# Fitting a minibinder to a purine enzyme from Actinotignum urinale

The target is the bifunctional phosphoribosylaminoimidazolecarboxamide formyltransferase/inosine monophosphate cyclohydrolase of Actinotignum urinale, an enzyme of purine synthesis. The sequence used here may be a single domain. Its binding site is a short beta strand with neighbouring helices and loops.

Target sequence: MIEQIDIGGPAMIRAAAKNYTDVTVLVDTADYDTVLDDIRLHGTTTLETRKRLAGKAFSHTAFYDSQISAFFNEENGVDFPDTITFGYEFATTLRYGENPHQNAAYYVNANPASPTTM

Starting minibinder, 65 residues: ERRYSIIIIIDEDGNFYVFVLDEDGNFIRAYTLNDDDDGLSLTYDPDNDRYVITFDGDTVYLDAD

All structures and binding effects here are computed rather than measured, and they may be mistaken.

In the starting model, binder Ile6, Ile8 and Ile10 form backbone hydrogen bonds with the target strand at Thr24 and Leu26. Binder Phe16, Leu42, Tyr51 and Leu62 cover the helix carrying target Met12, while binder Ser5 reaches a target loop at Thr44. Each mutant is made from the running best, initially this starting design, and every substitution is in the binder.

## The paired strands and their neighbours

With Ile9Glu + Glu23Arg + Tyr61Ala, predicted binding stays put. Binder Glu9 rests against target Leu26 and Tyr32 as isoleucine did, and adds a hydrogen bond to Tyr32. Binder positions 23 and 61 only graze the target before and after. The extra bond brings no net benefit in this combination, and the starting design stays.

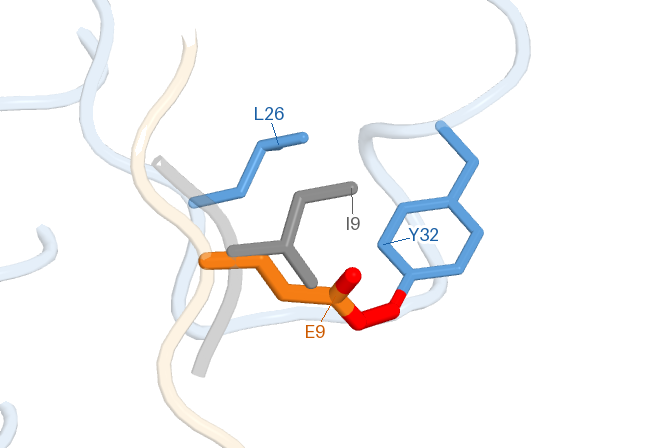
Ile9Glu beside target Leu26 and Tyr32, with the old side chain gray, the new one orange and target residues blue. Dashes in these pictures mark polar contacts in a single prediction; the text counts only contacts that most of the models share.

Against the running best, Ile7Val + Asp24Tyr + Ile53Ser likely loses heavily on binding. Binder Ile7 had leaned on target Thr24, while the other two positions were marginal contacts. The mutant cannot be placed reliably, so its contacts are unknown. Trimming Ile7 may cost nonpolar contact, or serine at position 53 may weaken the binder's own sheet.

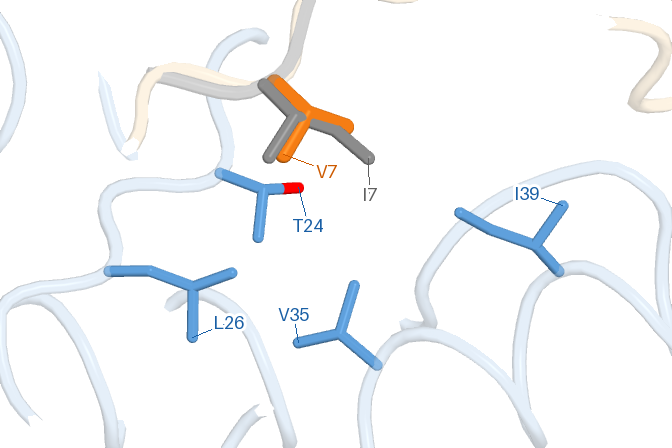
Ile7Val with target Thr24, Leu26, Val35 and Ile39.

The prediction for Ile6Ala + Tyr61Phe + Ala64Ile is strongly affinity-reducing. No dependable complex emerges. Of the original residues, only binder Ile6 made substantial contact, meeting target Val23 and pairing with the backbone of target Thr24. Alanine can form the same backbone bonds, so lost side-chain bulk is a plausible cause.

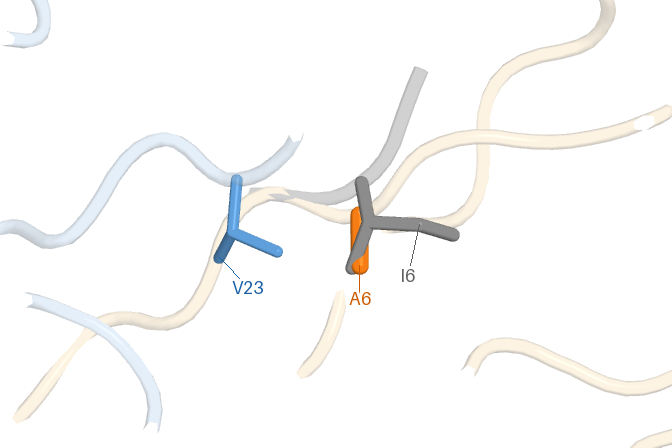
Ile6Ala next to target Val23.

With Ile9Tyr + Phe27Tyr + Leu42Glu, computed binding comes out far weaker than for the running best, and the bound arrangement is uncertain. Binder Leu42 had touched target Met12, a nonpolar partner poorly suited to charged glutamate. Tyrosine at binder position 9 might also crowd target Leu26 and Tyr32, whereas binder Phe27 was peripheral.

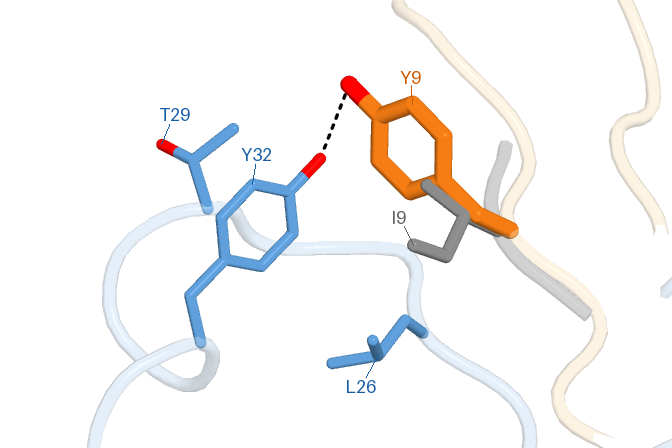
Ile9Tyr with target Leu26, Thr29 and Tyr32.

## The helix face and the binder's sheet

The Ser5Thr + Tyr51Phe mutant shows essentially unchanged predicted binding and is not kept. Binder Thr5 retains a hydroxyl and the hydrogen bond to target Thr44. Binder Tyr51 covered target Ala11, Met12 and Ala15, while phenylalanine holds only Ala15. The tyrosine hydroxyl therefore looks dispensable here.

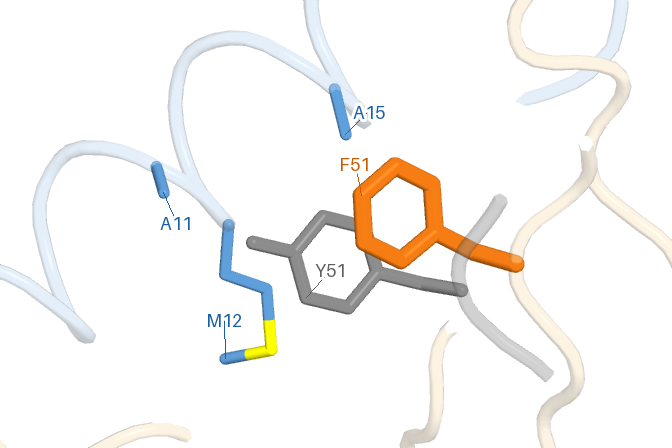
Tyr51Phe with target Ala11, Met12 and Ala15.

Relative to the running best, Tyr31Ser + Leu33Met is predicted to favor complex formation. Neither position contacts the target consistently, before or after. Binder Ile8 gains contact with target Met12, hinting at an indirect adjustment, but the contacts do not establish a cause. Both substitutions are carried forward.

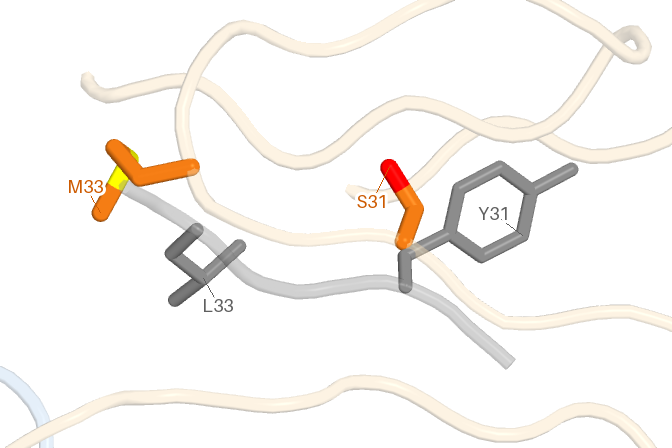
Leu33Met and Tyr31Ser, with no target residue near enough to draw.

With Glu23Ile + Leu62Tyr, expected binding goes down sharply. Binder Leu62 nestled among target Ala15, Ala16, Asn19 and Val23, whereas tyrosine meets Asp22 and Val23, suggesting that the ring does not fit the same hollow. Binder Ile6 and Ile8 lose contact with target Val23 and Met12, respectively. Binder position 23 stays peripheral, and a new salt bridge from binder Asp65 to target Lys18 does not rescue the mutant.

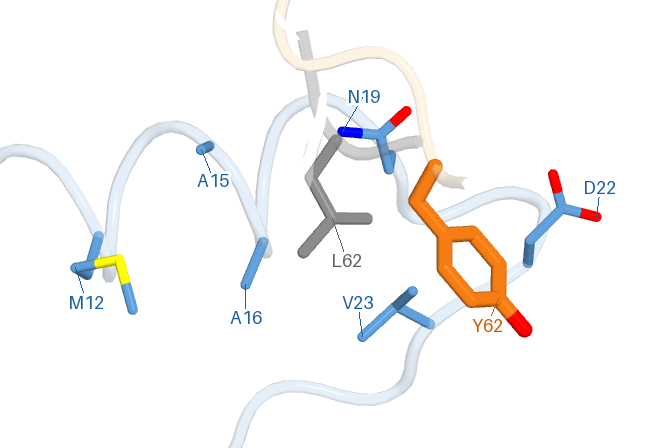
Leu62Tyr among target Met12, Ala15, Ala16, Asn19, Asp22 and Val23.

Ile8Ala + Tyr51Arg likely loses to the running best on modelled binding. Binder Ala8 keeps the backbone pairing but no longer reaches target Met12. Binder Arg51 touches Met12 but gives up target Ala11 and Ala15. Both changes thin the nonpolar cover over the helix, which probably explains the loss.

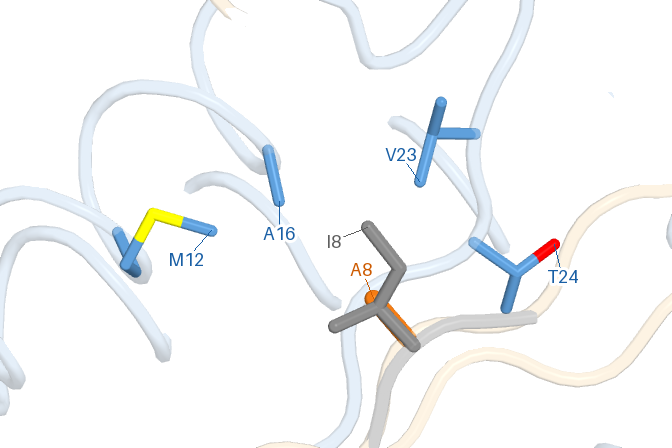
Ile8Ala with target Met12, Ala16, Val23 and Thr24.

## Along the first strand and out to the tail

Ile10Val + Phe16Ile + Ala64Val is computed to be affinity-enhancing. Binder Val10 keeps target Ile13 and the backbone bond to Leu26 but lets go of Val27. Binder Ile16 keeps target Met12 and drops Gly9. Meanwhile, the backbone of binder Val64 gains a hydrogen bond to target Lys18, and binder Arg2 gains one to the backbone of target Asp22. Smaller side chains at 10 and 16 may let the binder settle better, though no substitution is isolated. All three join the running best.

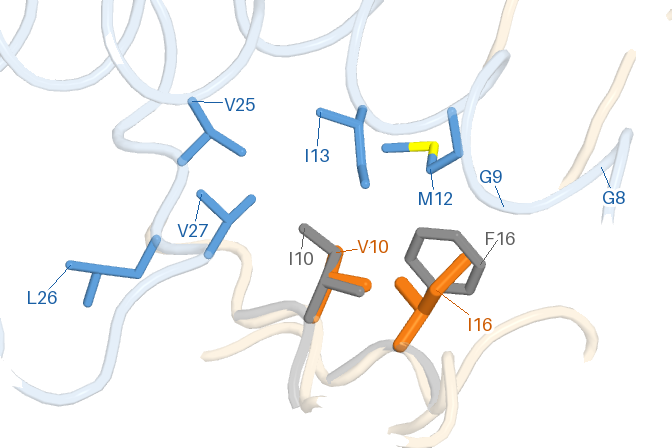
Ile10Val and Phe16Ile near target Gly9, Met12, Ile13, Leu26 and Val27.

With Ile7Trp + Val10Phe + Glu23Lys, predicted binding comes out much weaker. Binder Trp7 extends beyond target Thr24 to Val35, Leu36, Ile39 and Thr45, and binder Phe10 adds target Met12, Val25 and Val27. Binder Lys23 remains at the fringe, while binder Leu21 loses target Ile39. A longer contact list need not mean a better fit: these large rings may wedge the surfaces apart.

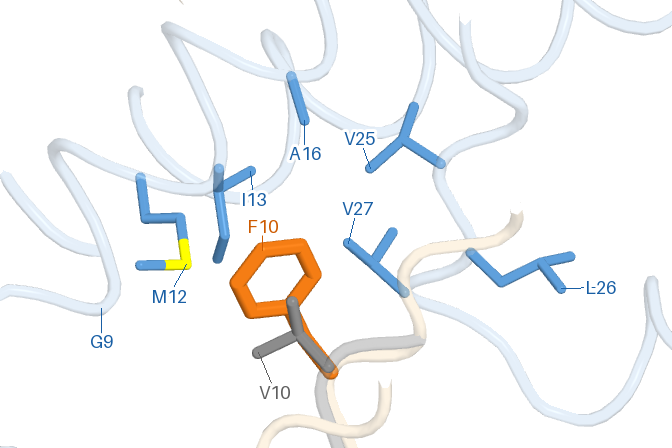
Val10Phe with target Met12, Ile13, Val25, Leu26 and Val27.

The Ile6Val + Leu62Pro + Asp65Gln mutant shows greatly reduced binding in the prediction, with no trustworthy placement. Binder Ile6 and Leu62 both met target Val23, while binder Asp65 only brushed target Lys18. Proline lacks leucine's reach and a backbone NH, so it could disrupt both the helix contact and the binder's last strand.

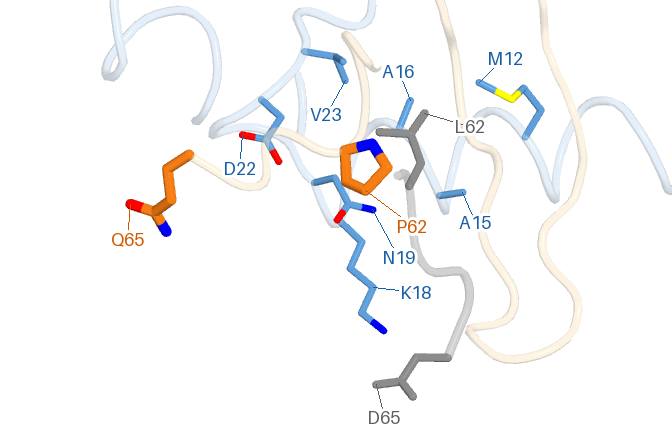
Leu62Pro and Asp65Gln laid onto the earlier design's pose, near target Ala15, Ala16, Lys18, Asn19 and Val23.

## The target loop, strand and helix

Ser5Asn + Asp24Asn + Asp35Glu seems, in the model, to favor complex formation over the running best. Binder Asn5 preserves serine's hydrogen bond to target Thr44, adds bonds to the backbone of target Gly43 and Thr45, and lies against Ile39 and Thr44. Its longer amide can both donate and accept hydrogen bonds, which plausibly suits this loop.

Binder Asn24 only skims the target and Glu35 makes no steady contact, although either could contribute. Binder Ile7, Ile8 and Val10 gain target Leu26, Ala16 and Val27, respectively, while the bond from binder Arg2 disappears. All three substitutions are kept.

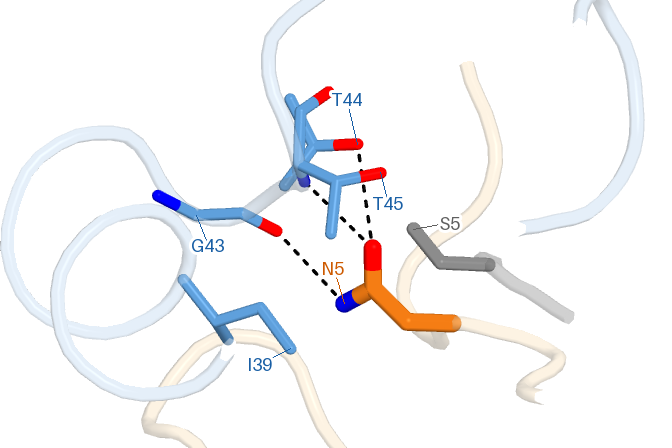
Ser5Asn with target Ile39, Gly43, Thr44 and Thr45.

With Ile6Thr + Val10Pro + Leu21Ile, predicted binding falls steeply, leaving no credible bound structure. Binder Val10 paired with the backbone of target Leu26, and proline could disturb that pairing. Threonine also brings polarity to where binder Ile6 met target Val23, and the change at binder Leu21 reshapes a partner of target Ile39.

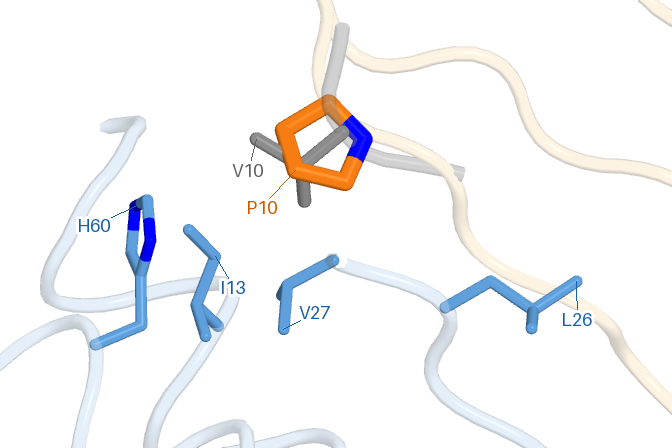
Val10Pro with target Ile13, Leu26, Val27 and His60.

Against the running best, Val10Ile + Asp65Phe likely ties on computed binding and is not adopted. Either residue at binder position 10 meets target Ile13 and Val27 and pairs with Leu26. Binder position 65 bonds to target Lys18 through its backbone, which may explain why such a different side chain is tolerated.

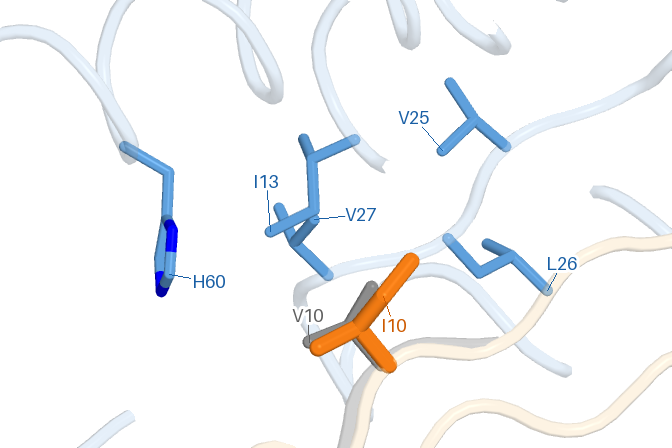
Val10Ile with target Ile13, Val25, Leu26, Val27 and His60.

The forecast for Glu23Lys + Tyr51Thr + Leu62Met is strongly affinity-reducing. Binder Lys23 and Met62 keep their predecessors' partners, but binder Thr51 holds only target Met12, losing Ala11 and Ala15. Binder Ile8 also loses target Met12 and Val23, and binder Asp63 its bond to target Asn19. Despite new helix contacts from binder Ile16 and Met33, removing the ring may unsettle this face.

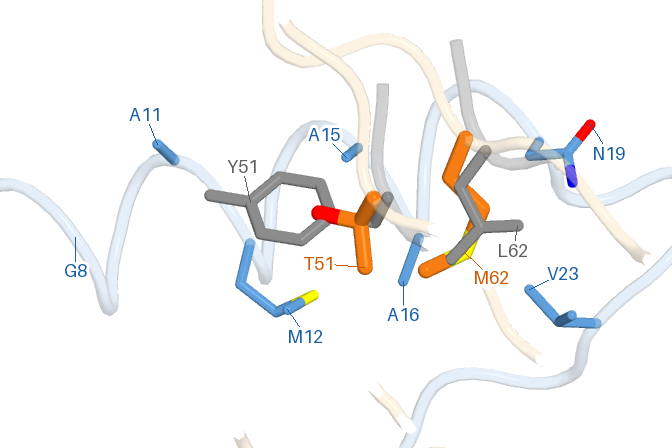
Leu62Met and Tyr51Thr with target Ala11, Met12, Ala15, Ala16, Asn19 and Val23.

With Ile8Tyr + Val10Phe + Asp65Glu, modelled binding comes out far weaker than for the running best, and the complex is unresolved. Binder Ile8 had fitted among target Met12, Ala16, Val23 and Val25, with binder Val10 against target Ile13 and Val27. Two aromatic rings probably overfill this space, a likelier cause than the conservative change in the tail.

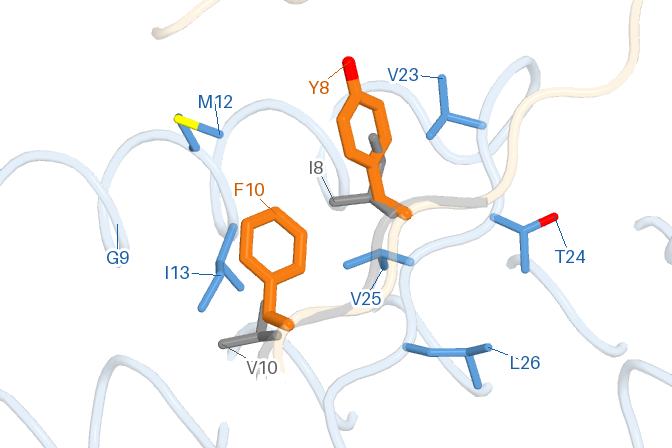
Ile8Tyr and Val10Phe with target Met12, Ile13, Val23, Thr24, Val25 and Leu26.

## The whole interface

The overall best design carries Ser5Asn + Ile10Val + Phe16Ile + Asp24Asn + Tyr31Ser + Leu33Met + Asp35Glu + Ala64Val. It is predicted to bind far better than the start, with a confidently modelled interface.

Final sequence: ERRYNIIIIVDEDGNIYVFVLDENGNFIRASTMNEDDDGLSLTYDPDNDRYVITFDGDTVYLDVD

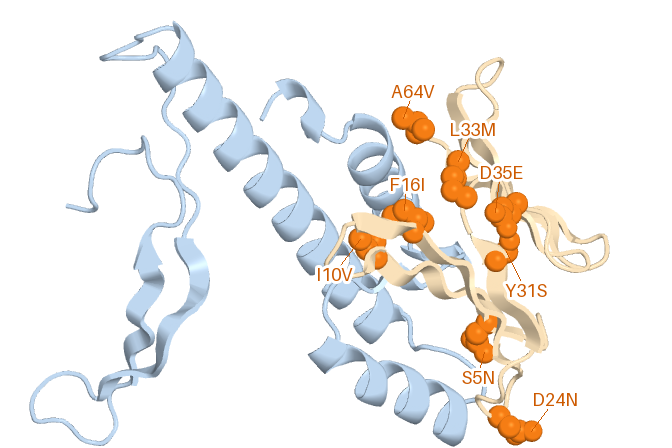
The final complex, with the target pale blue, the binder pale orange and side chains that differ from the start as orange spheres.

The predictions favor a binder strand that pairs with target Thr24 and Leu26 and carries branched nonpolar side chains: isoleucine at binder positions 6, 7 and 8, and valine or isoleucine at 10. Over the target helix, they favor binder leucines at 42 and 62 and an aromatic ring at 51, with isoleucine accepted at 16. At the edges, binder Asn5 suits the target loop, binder Leu21 meets target Ile39, and the tail's backbone bonds to target Lys18 and Asn19.

The predictions disfavor proline in the contacting strands, large rings at binder positions 7 to 10 or 62, smaller residues at 6 to 8, and charge at 42 or 51. Because every mutant combines substitutions, these preferences for individual positions remain inferences.